A binder for ribosomal RNA large subunit methyltransferase H from Bacillota faces a surface of mixed chemistry. Aromatic and aliphatic side chains lie among glutamates and arginines, so a partner must cover nonpolar groups without stranding charges away from water.

The target sequence is MNITIISVGKLKEKYLKLAVEEYSKRLSRYCKLNIIEVTDEKTPDNASEKEELQIKEKEGDLILKNIKDNMFVIALDLNGNELTSIDFSNFINDLGIKGESNLTFVIGGSLGLSSKVLSRSNYKLCFSKMTFPHQLFRVMLLEQIYRGYRIMNGEPYHK

The starting minibinder, 92 residues long, is VTEEEKEELAEDVKVWAILYILMSKQYEEYERLRKAGKKEEAENARMVINFLRSRAQYVEDDIKKKPNYDDVKPFIEEVKRRSDEQERRASQ

In silico complex, binder last:
Amino acid sequence: MNITIISVGKLKEKYLKLAVEEYSKRLSRYCKLNIIEVTDEKTPDNASEKEELQIKEKEGDLILKNIKDNMFVIALDLNGNELTSIDFSNFINDLGIKGESNLTFVIGGSLGLSSKVLSRSNYKLCFSKMTFPHQLFRVMLLEQIYRGYRIMNGEPYHK
Amino acid sequence: VTEEEKEELAEDVKVWAILYILMSKQYEEYERLRKAGKKEEAENARMVINFLRSRAQYVEDDIKKKPNYDDVKPFIEEVKRRSDEQERRASQ
């Protein structure tokens, strides 16, 4: 299975880059992982509602450029479905059984995802109701995917 | 203990340690926000810490079940001790 993560913005801190690298190494046993970073737009401190919308649309267009027709797109959205770790593992496994070989997770910038990206998505996932620091969220998504594959394969942690 | 078992333990300990590094950074953020009087943001950081701790506990429970846990037990205990101390400082 191919997993693509499209995320707005770059990781700024070394410890976050190392965390992504480690989870990517662990995931290489289970899937072909590709991480695509798109340029974030600088949000002025006093941005108007109109300016925020324009930023979201611009970021959304950059995301959509990286989405192919054969991708099953999972948008990370607070209004999406919450899944337990077991349900998430079953969700990925069931998509594979149905013939979906290209899963694409999309993480918006600090302002969230544009309506165009949400409309293209095949599924909306609420990772958590908590507001994570944006760069940490990418790491936590990788952690959940890794755990999902561990559950799916019934891998023993006690042997 | 096989080489496979040694590698599995090392892998889990690395994942566990990463979660504790992430927690440590969130404790720093919590302290900064609390001292700046940003009550809602500080509460959100505390909730993120609790989430990270829960994820780390799942990994730790698996680590404790491994036959070679004693090889890493002192490291696990020291990291947790430092994390508890950090929590106390961040809440003062």
């Amino acid at each position: 299975m191919n997993i693509t993560i499209i995320s707005v913005g770059k990781l700024k801190e070394k410890y976050l880059k190392l965390a992504v690298e480690e989870y990517s190494k662990r995931l290489s046993r289970y899937c072909k992982l590709n991480i695509i970073e798109v340029t974030d737009e600088k949000t002025p401190d006093n941005a108007s509602e109109k300016e925020e919308l324009q930023i979201k649309e611009k970021e959304g267009d950059l995301i959509l450029k990286n989405i192919k027709d054969n991708m099953f797109v999972i948008a990370l959205d607070l209004n999406g479905n919450e899944l337990t770790s077991i349900d998430f593992s079953n969700f990925i496994n069931d998509l594979g059984i149905k013939g979906e070989s290209n899963l694409t997770f999309v993480i918006g910038g600090s302002l969230g995802l544009s309506s165009k990206v949400l409309s293209r998505s095949n599924y909306k996932l609420c990772f958590s109701k908590m507001t994570f620091p944006h760069q940490l969220f990418r790491v936590m998504l990788l952690e959940q995917i890794y755990r999902g594959y561990r559950i799916m394969n019934g891998e023993p942690y006690h042997k | 203990v096989t080489e496979e078992e040694k590698e599995e333990l090392a892998e889990d300990v690395k994942v566990w340690a990463i979660l504790y590094i992430l927690m440590s950074k969130q404790y720093e953020e919590y302290e900064r926000l609390r001292k700046a009087g940003k009550k809602e943001e500080a509460e959100n950081a505390r909730m993120v810490i609790n989430f990270l701790r829960s994820r780390a506990q799942y990994v730790e429970d698996d680590i404790k079940k491994k036959p070679n846990y004693d090889d890493v037990k002192p490291f696990i205990e020291e990291v947790k001790r430092r994390s508890d101390e950090q929590e106390r400082r961040a809440s003062q």

Its first two helices meet the target. All structures and changes in binding described here are calculated, not measured. Each design is made from and compared with the parent, the best design so far. Replaced residues always belong to the binder.

The first design changes leucine 52 to serine and aspartate 62 to threonine, both in helix 2. Leu52 rests against target Met140, while Asp62 has no steady partner. Predicted binding is far weaker, and the binder cannot be placed with confidence. Loss of nonpolar cover for Met140 is a plausible cause, though the two replacements are not separated.

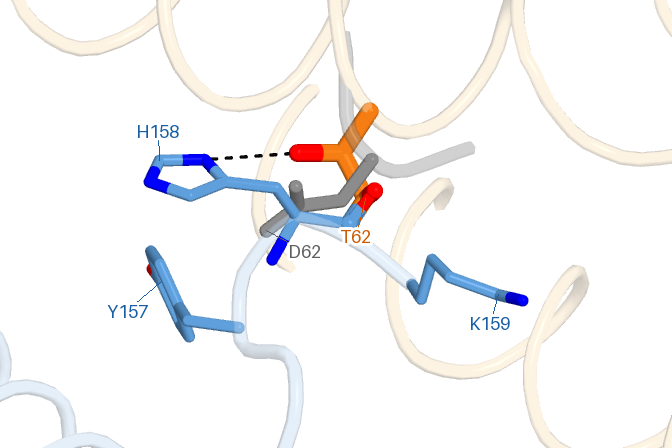
Aspartate 62 to threonine near target Tyr157, His158 and Lys159, with the old side chain gray, the new one orange and target residues blue. Throughout, dashed lines are the polar contacts of just the one model drawn; the description keeps to bonds found in a majority of the models.

Aspartate 12 to leucine, in helix 1, is paired with asparagine 44 to glutamine, in helix 2. Asp12 forms a salt bridge with target Arg150, and Asn44 hydrogen-bonds to the backbone of target Thr131. The result is a predicted loss. Both new side chains merely graze those partners, and either missing polar interaction could be responsible.

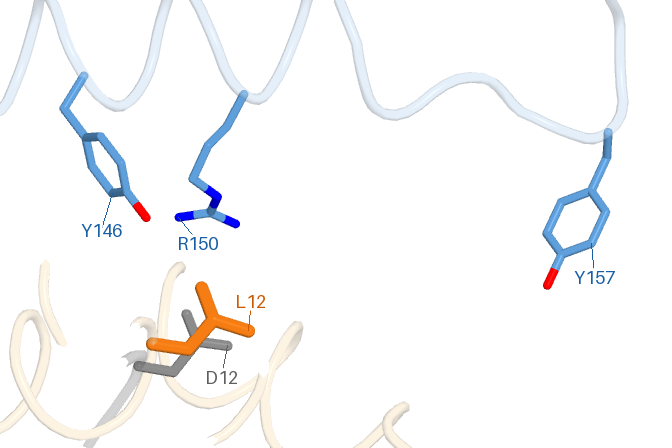
Aspartate 12 to leucine, with target Tyr146, Arg150 and Tyr157.

Asparagine 44 to histidine alters only the residue bonded to target Thr131. The calculation disfavors it. His44 scarcely reaches Thr131, and a new contact between binder Asp62 and target Pro156 does not compensate. The backbone hydrogen bond appears to depend on asparagine's length and shape.

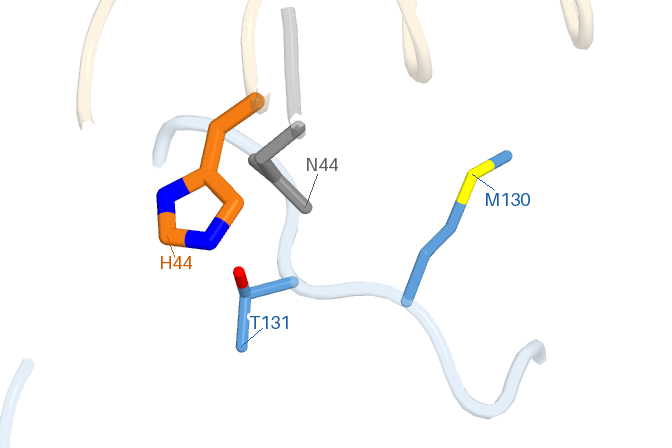
Asparagine 44 to histidine, with target Met130 and Thr131.

Next come leucine 22 to glutamate and lysine 66 to isoleucine. Leu22, in helix 1, lies against target Tyr15 and Leu136, whereas Lys66 sits in a loop without lasting contact. The predicted loss is large, and no reliable binding arrangement remains. The likelier cause is the cost of burying a carboxylate among nonpolar groups.

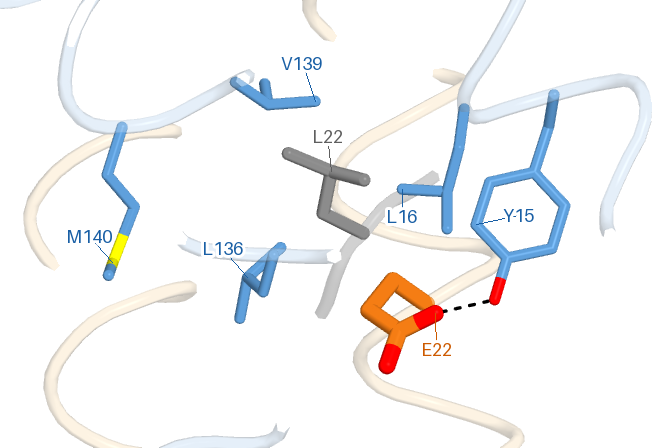
Leucine 22 to glutamate, with target Tyr15, Leu16 and Leu136.

Glutamate 8 to arginine accompanies valine 48 to tyrosine. Glu8 in helix 1 has no regular partner, and Val48 in helix 2 touches target Phe132. The pair is predicted to be severely damaging, leaving the binder's position uncertain. A phenol ring may be too large for the space valine occupies.

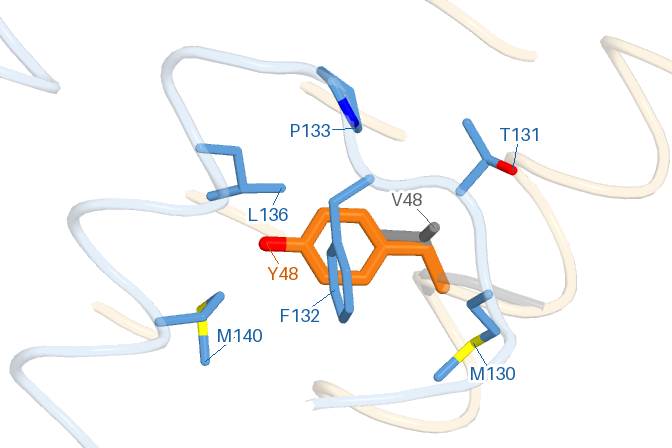
Valine 48 to tyrosine, overlaid on the parent's pose, with target Phe132, Pro133 and Leu136.

Another design combines lysine 25 to glutamate with asparagine 44 to glutamine. Binder Lys25, in helix 1, leans on target Tyr15, and Asn44 holds the backbone of target Thr131. This is strongly disfavored, and no dependable complex emerges. Glutamate offers the ring a shorter hydrocarbon stem than lysine, which may compound a disturbance at position 44.

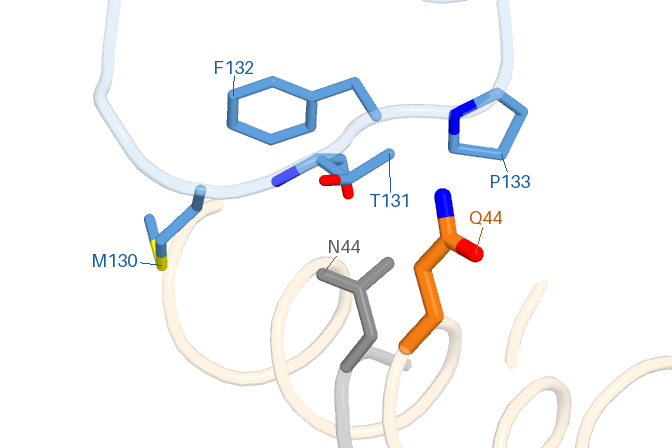
Asparagine 44 to glutamine, with target Met130, Thr131 and Phe132.

Leucine 22 to valine and lysine 25 to leucine change two neighbors of target Tyr15, the first of which also meets target Leu136. Predicted binding is much weaker, with no well-defined docking. Both new residues are hydrophobic, which suggests that this patch also requires a particular reach and shape.

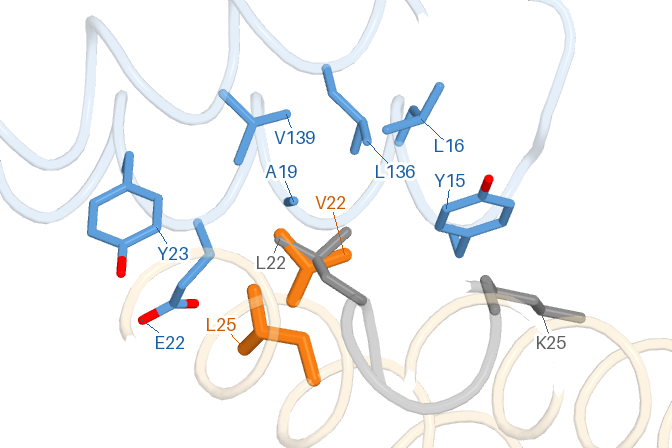
Leucine 22 to valine and lysine 25 to leucine, with target Tyr15 and Leu136.

Isoleucine 18 to lysine comes with methionine 47 to tryptophan. Ile18 in helix 1 contacts target Ala19 and Glu22, and Met47 in helix 2 contacts target Met130. A large predicted loss follows, and the new contacts cannot be assigned. A partly buried charge, a bulky indole or both could be the cause.

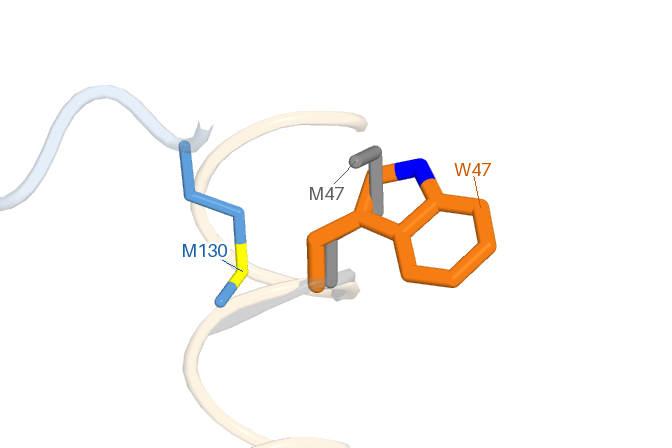
Methionine 47 to tryptophan, overlaid on the parent's pose, with target Met130.

Phenylalanine 51 to threonine is joined by proline 67 to serine. Phe51, in helix 2, nestles among target Phe127, Met130, Phe132 and Met140, while Pro67 is an unengaged loop residue. Predicted binding is weaker. Thr51 retains only Met130, and Ser67 stays unengaged. Binder Arg55 loses its hydrogen bond to target Ser85, although binder Asp62 picks up target Pro156. An underfilled pocket probably explains the loss.

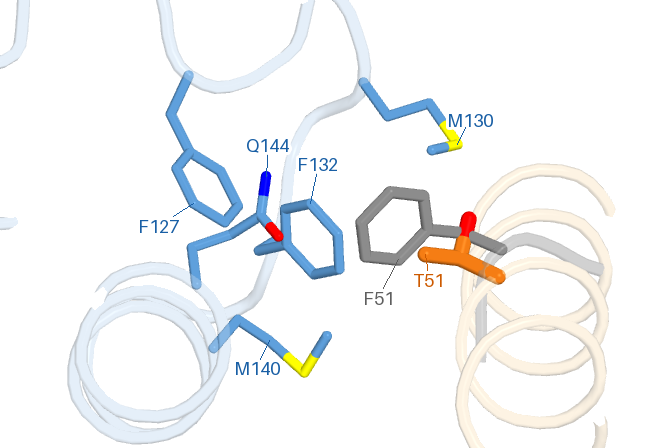
Phenylalanine 51 to threonine, with target Phe127, Met130, Phe132 and Met140.

Tyrosine 58 to phenylalanine removes the hydroxyl from a helix 2 ring lying against target Arg147. The replacement is predicted to be tolerated, with essentially no change, and is not kept. Phe58 retains Arg147 and adds target Tyr157 and His158, while binder Glu11 loses a salt bridge to target Arg29. These shifts may cancel.

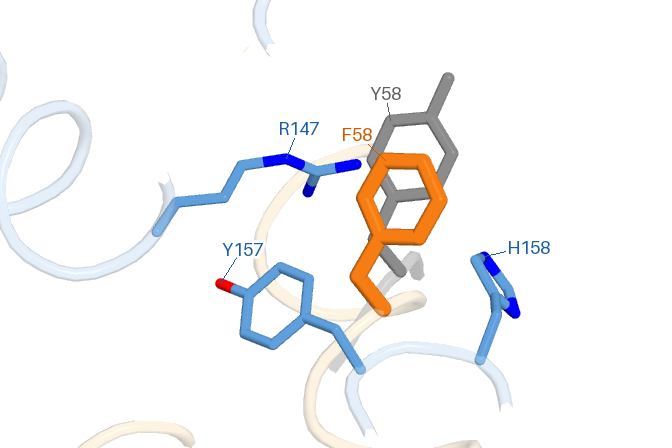
Tyrosine 58 to phenylalanine, with target Arg147, Tyr157 and His158.

Isoleucine 18 to threonine and leucine 52 to isoleucine revisit two positions, the former facing target Ala19 and Glu22 and the latter target Met140. There is a predicted gain, and this design becomes the parent. Thr18 touches only Ala19, and Ile52 still covers Met140. A smaller, polar neighbor may suit the target's glutamate, or isoleucine may fit better, but the contacts do not settle the reason.

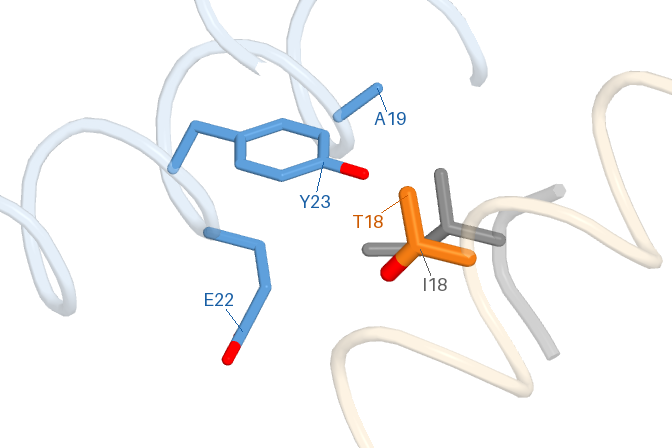
Isoleucine 18 to threonine, with target Ala19, Glu22 and Tyr23.

Valine 48 to tryptophan is then combined with arginine 55 to histidine, both in helix 2. Val48 meets target Phe132, and Arg55 lies along target Glu143, near the like charge of target Arg147. The calculation strongly disfavors the design and finds no convincing placement. Crowding at position 48 would agree with the tyrosine result, though histidine also lacks arginine's reach and most of its charge.

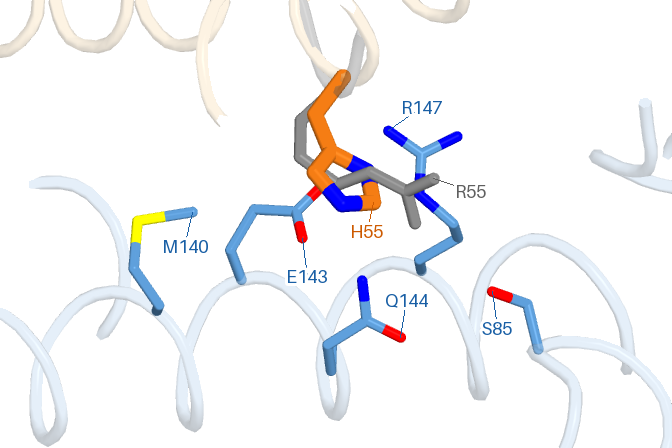
Arginine 55 to histidine, overlaid on the parent's pose, with target Ser85, Glu143 and Arg147.

Lysine 14 to arginine changes a helix 1 residue that touches target Glu22 and lies near target Lys25. Predicted binding is stronger, and the replacement is carried forward. Arg14 adds a salt bridge to that glutamate, despite approaching target Arg26. Its longer side chain and broad guanidinium group probably reach the carboxylate more readily.

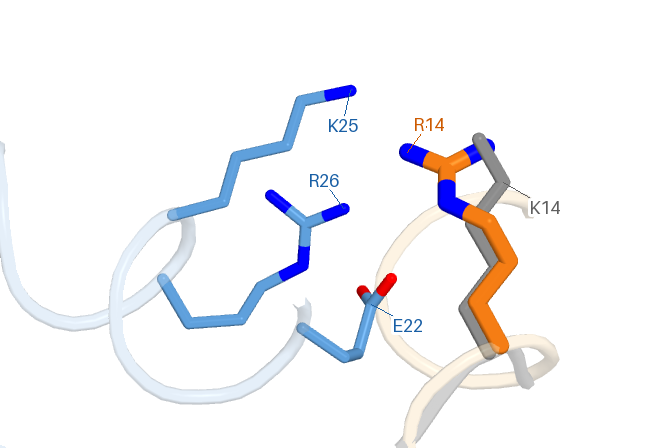
Lysine 14 to arginine, with target Glu22, Lys25 and Arg26.

Valine 15 to alanine trims the adjacent residue, which in this parent touches target Tyr23, Arg26 and Tyr146. The predicted loss is large. Ala15 makes no persistent contact, binder Glu11 no longer rests on target Arg26, and binder Arg14 no longer rests on target Glu22. Valine's two methyl groups apparently help seat this stretch of helix.

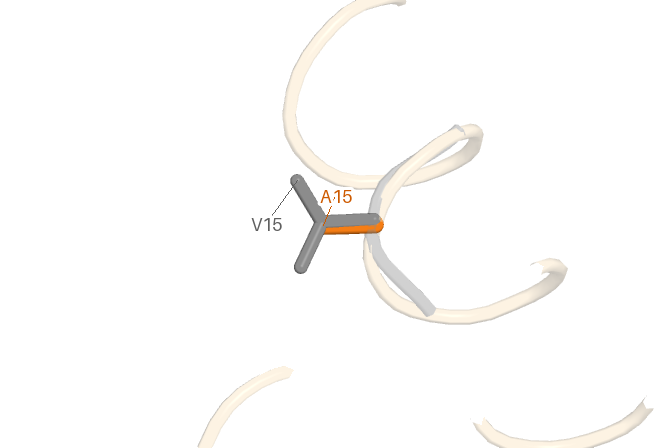
Valine 15 to alanine, with the parent overlaid on the new pose and no target residue near enough to draw.

Valine 15 to tyrosine enlarges the same residue beside target Tyr23, Arg26 and Tyr146, while glutamine 26 to tryptophan replaces a helix 1 contact with target Leu136. Together they are predicted to be highly damaging, and the bound geometry is unresolved. Taken with the alanine result, this suggests a narrow size range at position 15, although the tryptophan could be responsible instead.

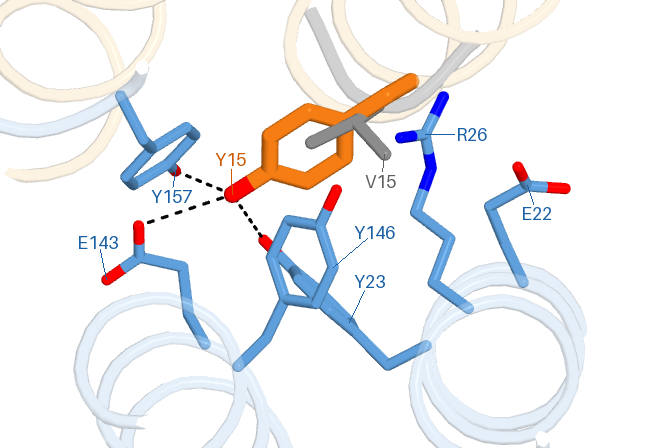
Valine 15 to tyrosine, with target Tyr23, Arg26 and Tyr146.

Glutamate 7 to lysine is paired with phenylalanine 51 to tyrosine. Glu7, in helix 1, has no steady partner, and Phe51 fills the pocket of target Phe127, Met130, Phe132 and Met140. The combination is predicted to be advantageous, and both replacements are kept. Tyr51 preserves the ring's contacts and adds a hydrogen bond to target Gln144, although binder Arg14 loses its salt bridge. The hydroxyl is the likelier source of the gain, since Lys7 remains unengaged, but a longer-range charge effect cannot be excluded.

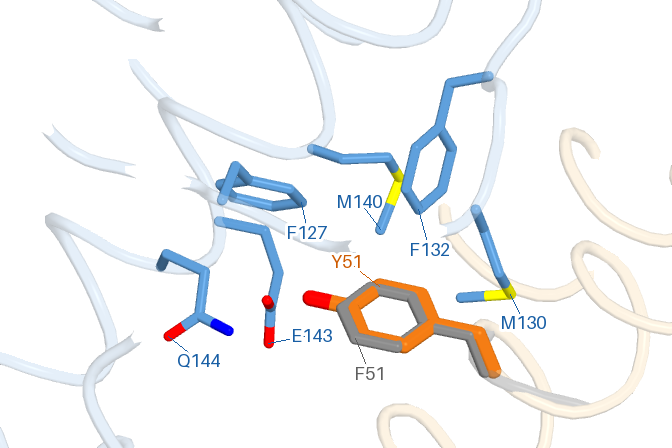
Phenylalanine 51 to tyrosine, with target Phe127, Phe132, Met140 and Gln144.

This design, carrying Lys7, Arg14, Thr18, Tyr51 and Ile52, is the best overall, with a confidently modelled interface and far stronger predicted binding than the start.

Its sequence is VTEEEKKELAEDVRVWATLYILMSKQYEEYERLRKAGKKEEAENARMVINYIRSRAQYVEDDIKKKPNYDDVKPFIEEVKRRSDEQERRASQ

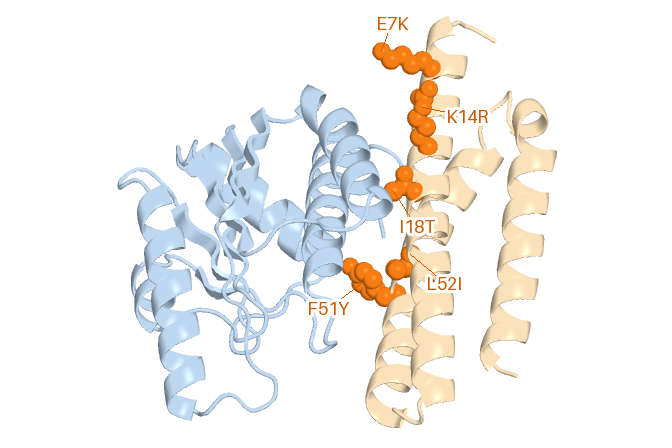
The final complex, with the target pale blue, the binder pale orange and the replaced side chains as orange spheres.

The predictions favor closely fitted nonpolar contacts on both binder helices. Helix 1 supplies a compact Val15 against target Tyr23 and Tyr146, and Leu22 and Lys25 against target Tyr15. Helix 2 supplies a small Val48 against target Phe132, an aliphatic residue at 52 over target Met140, and an aromatic ring at 51, apparently best with a hydroxyl for target Gln144.

Around these, the favored binder places Asn44 at the backbone of target Thr131, Asp12 opposite target Arg150, and Arg14 and Arg55 beside target Glu22 and Glu143, respectively. The calculations argue most directly against alanine at 15 and histidine at 44. Less certainly, because the evidence comes from paired replacements, they also discourage bulky rings at 15 or 48, a charged or shortened residue at 22, and small polar residues at 51 or 52.